# Designing a Minibinder Against a GINS Family Protein: Step-by-Step Notes

The target is a DNA replication complex GINS family protein from an unclassified Vulcanisaeta; the sequence may be one domain of it.

Target sequence: MLEVLIKRGVASLLDEDKIGSEEILKRVWLENRAPSELRELPRDFYVRARLSMVGGDQRSVRIYAQQLRELAQLRLRKILTLLAVNPGIADSRDFLDKLTIEEEELVKSIAPIIREFLNAVVGLQ

Starting binder sequence: MSKVEIYQIGDGLTAEVERIDDMVRIRFTLREPGEPYPVLLAEIEVEPDEAPDVFRMMRRIYEDIEAEEEAEQ

Folding the sequences together gives this model.
């Protein structure tokens, strides 16, 4: 049972669930065009992107990885800025719904640290 | 002497192409009406024979975004 589902998932990934380099570049473009807004990504976006590089030729993979790194860094900057302004956003479903799994894990890890820092600064611990 | 070539690929959208050693750096910038500075939308380094494909990708992206914005109006 599980092996059949995995094989079907792999087949889907090879054809219709792959994320092309054009999609990555479009996402970079959109994040740069609205620097104060975080765009929504599907929760599995980075996983699908990493799997989409499997079996690609070396030149295509290099360009792909370059732009994927840029996308992730742009989004990280926005996420950290939003958390610094208001760490309570880590509890907002609207905010969390825009994040990938990896980004949500990052937010859950960092938000408590920021809250402790701010409480320590103002003495409300 | 400048090595940068500038191309118009959309309304307010330009591509600046610079050859650096064996590579080509392409910077895509957007100048919004009324804004004092252009926004860097993307920067990519490719081999020279890859540049035409990158330009075609960027034109398709531009067209897709324009179409999506028109549908929202």
């Amino acid at each position: 049972m599980l092996e059949v589902l995995i094989k079907r998932g792999v087949a889907s990934l090879l054809d219709e669930d792959k994320i092309g380099s054009e999609e990555i570049l479009k996402r970079v473009w959109l994040e740069n065009r609205a620097p104060s807004e975080l765009r929504e990504l599907p929760r599995d976006f980075y996983v699908r992107a990493r799997l989409s590089m499997v079996g690609g030729d070396q030149r295509s993979v290099r360009i792909y990885a370059q732009q994927l790194r840029e996308l992730a860094q742009l989004r990280l900057r926005k996420i950290l800025t939003l958390l610094a302004v208001n760490p309570g956003i880590a509890d907002s479903r609207d905010f969390l719904d825009k994040l990938t799994i990896e980004e949500e894990e990052l937010v859950k890890s960092i938000a408590p640290i920021i809250r402790e820092f701010l409480n320590a600064v103002v003495g409300l611990q | 002497m400048s090595k940068v070539e500038i191309y118009q690929i959309g309304d307010g959208l330009t591509a600046e192409v610079e050859r650096i050693d064996d590579m080509v750096r392409i910077r895509f910038t957007l100048r919004e009406p009324g804004e004092p500075y252009p926004v860097l939308l993307a920067e990519i380094e490719v081999e020279p024979d890859e540049a035409p494909d990158v330009f075609r990708m960027m034109r398709r992206i531009y067209e897709d975004i324009e179409a999506e914005e028109e549908a929202e109006q």

Every structure and every effect reported here is computed, resting on how a structure prediction model judges the interface; nothing has been measured.

## 1. Glu45Met, Glu47Ile, Asp49Pro

This step changes three acidic binder residues. Glu45, on strand 4, hydrogen-bonds through its backbone to the target's Arg62 and Gln66. Glu47, in the following loop, and Asp49, at the start of helix 1, both form salt bridges with the target's Arg59.

Predicted affinity is essentially unchanged, so the best design so far remains the starting one. Met45 only grazes Gln66, Ile47 lies against Arg59, and Pro49 has no lasting contact. Perhaps Glu50, which also pairs with Arg59, covers part of the loss.

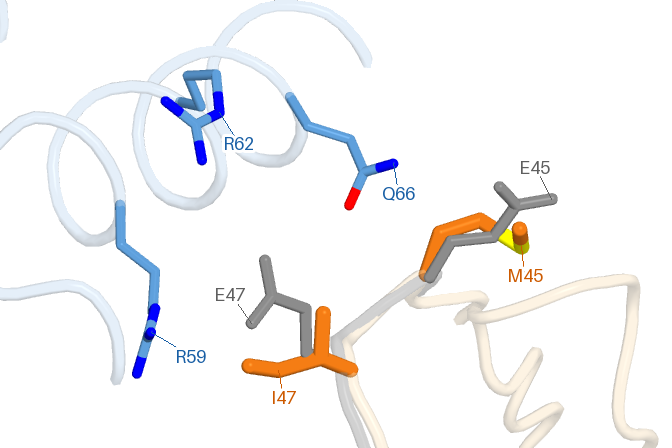
Glu45Met and Glu47Ile, with the old side chains in gray, the new ones in orange and the target's Arg59, Arg62 and Gln66 in blue. Here and below, any dashes link polar atoms that lie close in one sampled model; the discussion ignores those that don't recur across predictions.

## 2. Met23Arg

Met23 sits on strand 3 of the binder and makes only light contact with the target's Arg62. The substitution replaces a neutral side chain with a positively charged one.

The change makes no real difference to predicted affinity, and it is not carried forward. Arg23 now lies near Arg62, a pairing of like charges that probably offers nothing to gain.

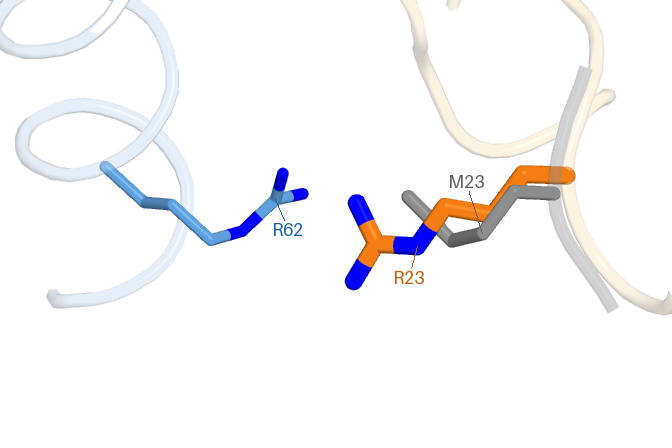
Met23Arg, drawn with the target's Arg62.

## 3. Asp49Trp, Asp64Trp

Both substitutions put a large aromatic ring on helix 1. Asp49 pairs with the target's Arg59, while Asp64 sits close to the target's Glu22, where two negative charges face each other.

Predicted affinity is lower, and the best design so far stands. The model finds no dependable placement for either tryptophan. Their bulk may be hard to fit, but the pair cannot be separated.

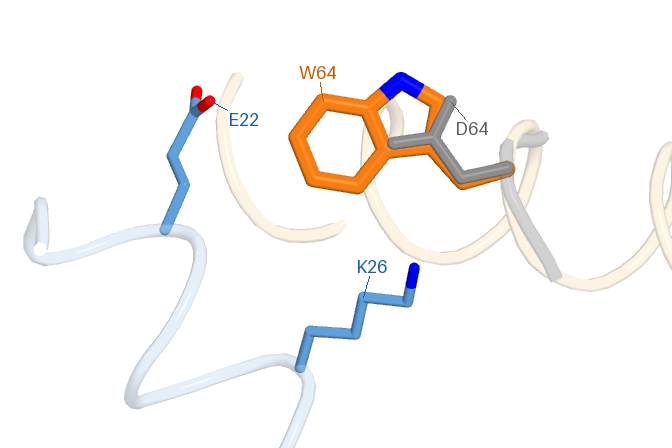
Asp64Trp, drawn with the target's Glu22 and Lys26.

## 4. Phe28Tyr

Phe28, on strand 3, has no steady contact with the target. Tyrosine keeps the ring and adds a hydroxyl group.

Again predicted affinity barely moves, and phenylalanine stays. Tyr28 has no steady target contact either, which fits the flat result.

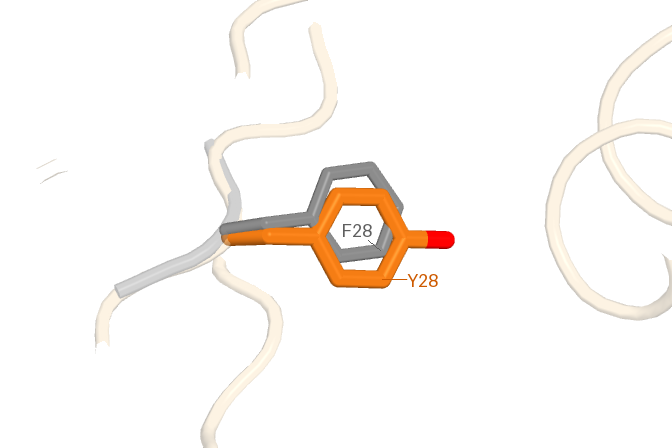
Phe28Tyr, with no target residue close enough to be drawn.

## 5. Arg31Leu, Ile44Val, Glu45Gln

Arg31, in a loop, has no steady target contact. Ile44, on strand 4, lightly touches the target's Gln66 and Gln67. Its neighbor Glu45 hydrogen-bonds through its backbone to Arg62 and Gln66.

This time predicted affinity is higher, and all three substitutions are carried forward. Leu31 still touches nothing steadily, Val44 adds a light touch on Leu25, and Gln45 keeps only the backbone bond to Gln66. Elsewhere, Met57 now packs against Ser21. These small shifts do not clearly explain the gain, and no single substitution can be credited.

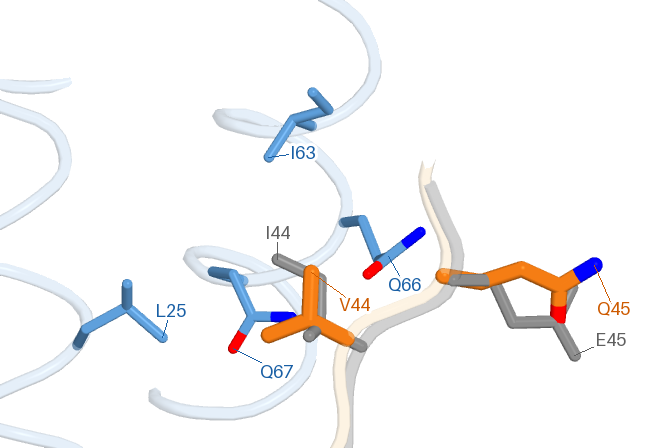
Ile44Val and Glu45Gln, drawn with the target's Leu25, Ile63, Gln66 and Gln67.

## 6. Met23Arg, Met57Gln

Met23Arg returns on the new background, where Met23 still only brushes Arg62. Met57, on helix 1, packs against the target's Ser21, Glu22 and Leu25; glutamine swaps its greasy side chain for a polar one.

The pair comes out with lower predicted affinity and is dropped. Neither new side chain settles into a reliable position. Losing the nonpolar contact with Leu25 is a plausible cause, though the two changes are not tested apart here.

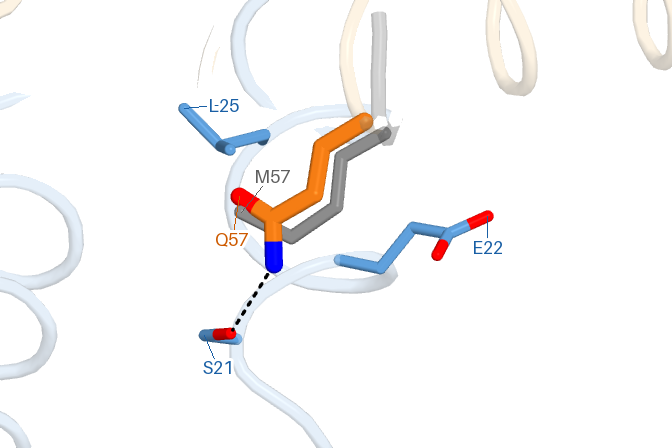
Met57Gln, drawn with the target's Ser21, Glu22 and Leu25.

## 7. Met23Arg, Met57Gln, Ile61Val

The same two substitutions are joined by a third. Ile61, also on helix 1, packs against the target's Glu22, Leu25, Lys26 and Trp29, and valine is slightly smaller.

Predicted affinity is lower than that of the best design so far, which is kept. Val61 retains all four contacts. Gln57 hydrogen-bonds to Ser21 and rests on Glu22 but no longer packs against Leu25, while Arg23 again sits near Arg62. A polar side chain at 57 remains a reasonable suspect, not a proven one.

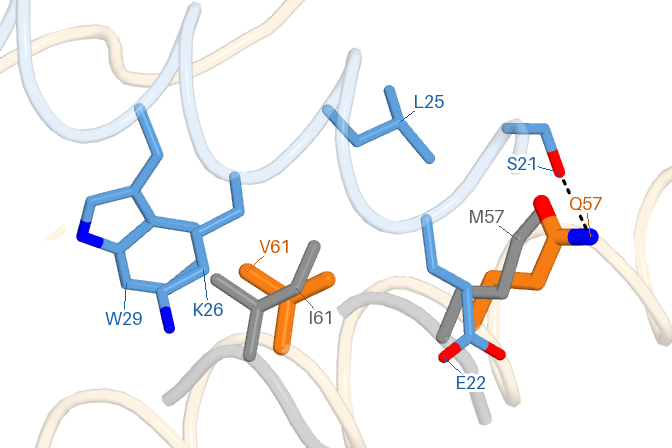
Ile61Val and Met57Gln, drawn with the target's Ser21, Glu22, Leu25, Lys26 and Trp29.

## 8. Met23Ile, Glu32Phe, Ala42Glu

Met23 touches Arg62 lightly. Glu32, in a loop, forms a salt bridge with the target's Arg33. Ala42, on strand 4, lightly touches Leu25 and Asn32.

Here predicted affinity is far lower, and nothing is kept. None of the three new side chains has a trustworthy placement. Glu32Phe removes a charge that complements Arg33, which may contribute, but the shares cannot be divided.

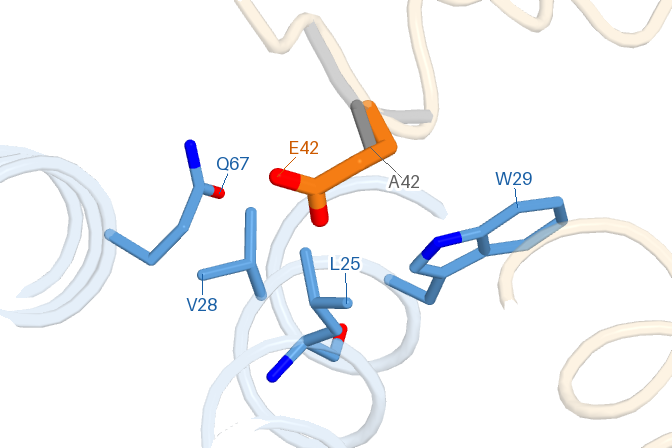
Ala42Glu, drawn with the target's Leu25, Val28, Trp29 and Gln67.

## 9. Glu43Gln

Glu43, on strand 4, hydrogen-bonds through its backbone to the target's Gln67. The substitution removes the side chain's negative charge.

Predicted affinity stays about level, and glutamate is retained. Gln43 makes the same backbone bond, so the side chain probably matters little to this contact.

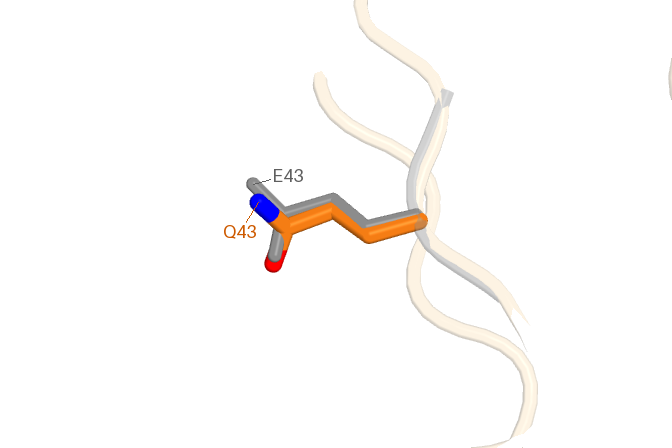
Glu43Gln, with no target residue close enough to be drawn.

## 10. Leu40Tyr

Leu40, on strand 4, just touches the target's Asn32. Tyrosine is larger and brings both a ring and a hydroxyl.

No meaningful change in predicted affinity follows, and leucine stays for now. Tyr40 does pack against Asn32, but Met57 loses its contact with Ser21, which may offset that benefit.

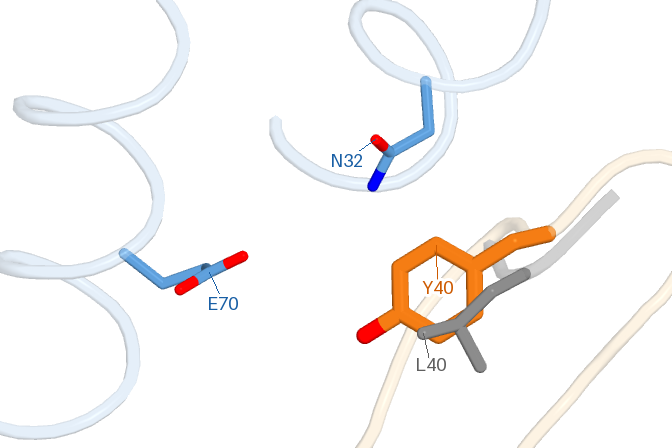
Leu40Tyr, drawn with the target's Asn32 and Glu70.

## 11. Leu41Met, Ala42Ser, Ile61Val

Leu41, on strand 4, packs against the target's Trp29 and Arg33 and makes a backbone hydrogen bond to Asn32. Ala42 has only light contacts, and Ile61 packs against Glu22, Leu25, Lys26 and Trp29.

Together the three give higher predicted affinity and become part of the best design so far. Met41 keeps its predecessor's contacts and also packs against Asn32; Ser42 lightly touches Trp29 and Asn32; Val61 no longer packs against Trp29. Phe28 now reaches Trp29, while Leu30 and Met58 lose contacts. With gains and losses mixed, the cause stays open.

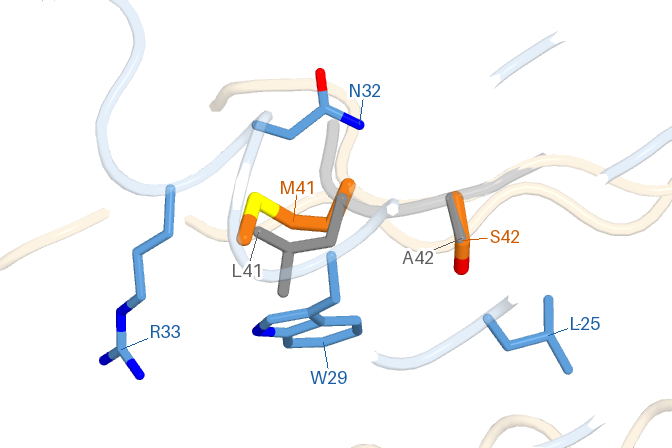
Leu41Met and Ala42Ser, drawn with the target's Leu25, Trp29, Asn32 and Arg33.

## 12. Met58Ala

Met58, on helix 1, now makes only slight contact with the target's Leu25. Alanine is much smaller.

Predicted affinity is higher again, and this lone substitution is carried forward. Ala58 packs against Trp29, Ser42 gains a hydrogen bond to Trp29, and Val44 packs against Gln66. The backbone bond of Glu43 moves from Gln67 to Glu70. Less bulk at 58 probably allows a closer fit around Trp29.

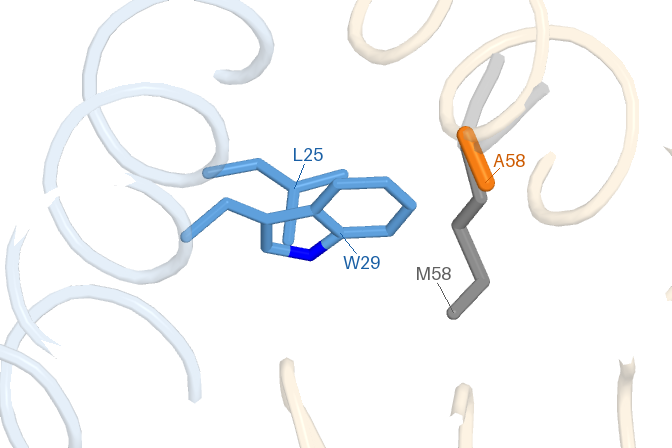
Met58Ala, drawn with the target's Leu25 and Trp29.

## 13. Leu40Tyr, Met41Leu

Leu40 still only skims Asn32. Met41 packs against Trp29 and Arg33, with a backbone hydrogen bond to Asn32; the second substitution restores the original leucine.

The pair has higher predicted affinity, and both are kept. Tyr40 packs against Asn32 and hydrogen-bonds to the target's Glu70, while Leu41 repeats the contacts of Met41. Tyrosine's polar hydroxyl, absent from leucine, may help, although Leu40Tyr alone was neutral on an earlier background.

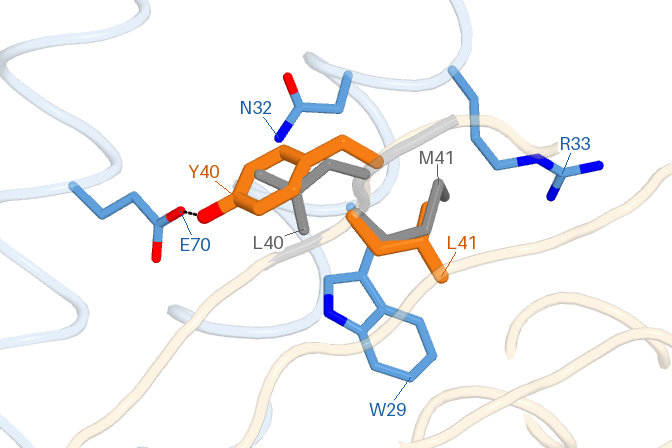
Met41Leu and Leu40Tyr, drawn with the target's Trp29, Asn32, Arg33 and Glu70.

## 14. Ile26Val, Glu43Gln, Glu69Asp

Ile26, on strand 3, has no steady target contact. Glu43 bonds through its backbone to Glu70, and Glu69, on helix 1, forms a salt bridge with Arg33.

Predicted affinity holds roughly steady, so the best design so far is unchanged. The backbone bond at 43 and the salt bridge at 69 both survive. These are mild swaps, and the preserved contacts fit the result.

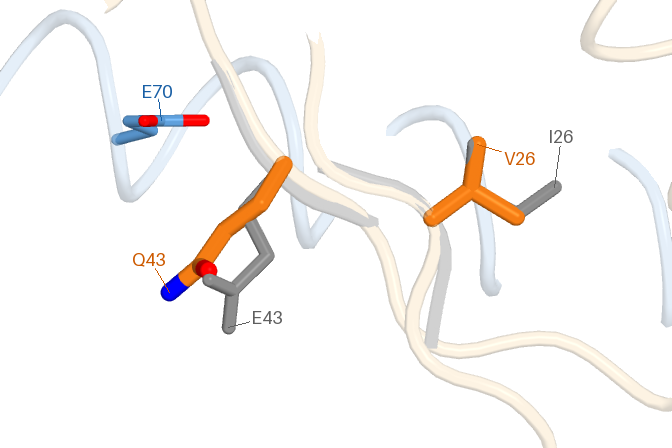
Glu43Gln and Ile26Val, drawn with the target's Glu70.

## 15. Glu50Lys, Met57Leu, Ile65Phe

All three residues lie on helix 1. Glu50 packs against and pairs with Arg59; Met57 packs against Ser21, Glu22 and Leu25; Ile65 packs against Lys26, Trp29 and Leu30.

The result is a far lower predicted affinity, and all three are discarded. Leu57 keeps its contacts, and Phe65 even adds Arg33. Lys50, however, sets a positive charge against Arg59, making it the likeliest culprit, though not an isolated one.

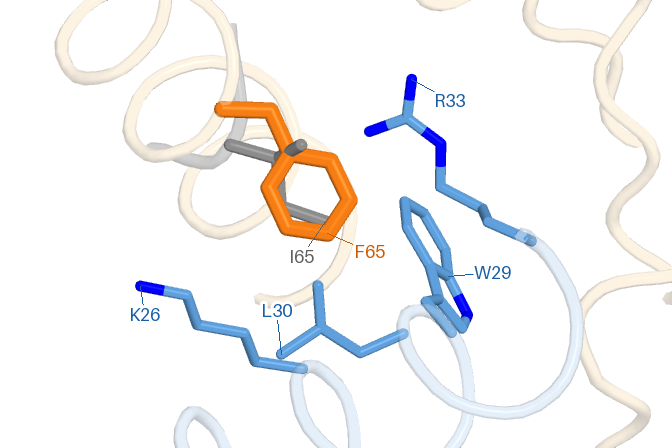
Ile65Phe, drawn with the target's Lys26, Trp29, Leu30 and Arg33.

## 16. Leu13Phe, Ser42Asp, Glu68Asp

Leu13, on strand 2, packs against Trp29. Ser42 hydrogen-bonds to Trp29, and Glu68, on helix 1, forms a salt bridge with Lys26.

Predicted affinity falls far below that of the best design so far, which stands. Phe13 and Asp68 keep their contacts, and Asp42 even gains some, including a hydrogen bond to Gln67. Yet Tyr40 and the backbone of Glu43 both lose their bonds to Glu70. An added negative charge near Glu70 may be unfavorable, but the contacts do not settle the matter.

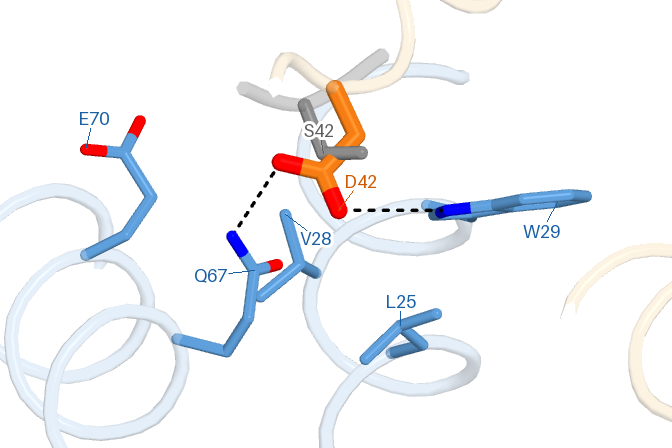
Ser42Asp, drawn with the target's Leu25, Val28, Trp29, Gln67 and Glu70.

## The best design overall

The best design is the one reached at step 13, with far higher predicted affinity than the start. It differs by Arg31Leu, Leu40Tyr, Ala42Ser, Ile44Val, Glu45Gln, Met58Ala and Ile61Val.

Final binder sequence: MSKVEIYQIGDGLTAEVERIDDMVRIRFTLLEPGEPYPVYLSEVQVEPDEAPDVFRMARRVYEDIEAEEEAEQ

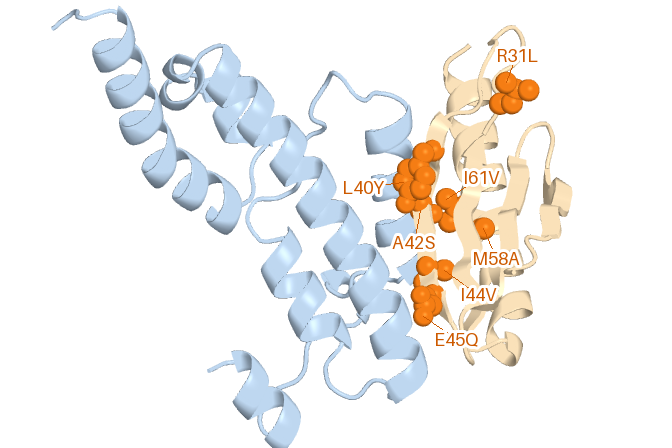
The whole final complex, with the target in pale blue, the binder in pale orange and the side chains that differ from the start as orange spheres.

## What this target wants from a binder

The predictions favor a nonpolar surface around the target's Trp29, built from binder positions 13, 28, 41, 58, 61 and 65. Small alanine at 58 has the clearest support, since it was tested alone. Leucine and methionine both appear at 41 in improved designs, and valine at 61 is compatible with improvement. At 57, methionine is the safest choice: both glutamine trials were worse, though never in isolation.

Around this patch, charges should complement the target: acids at 32 and 69 for Arg33, at 64 and 68 for Lys26, and at 50 for Arg59, with arginine at 60 for Glu22. Most of these pairs were not tested singly. The acids at 47 and 49 seem less critical, since replacing both, along with Glu45, cost nothing noticeable.

On strand 4, tyrosine at 40 can reach Asn32 and Glu70, and serine at 42 suits Trp29. Position 43 tolerates glutamate or glutamine, as its contact runs through the backbone. The predictions advise caution with acids at 42, lysine at 50 and tryptophan at 49 or 64, all seen only in weaker combinations whose individual effects remain unresolved.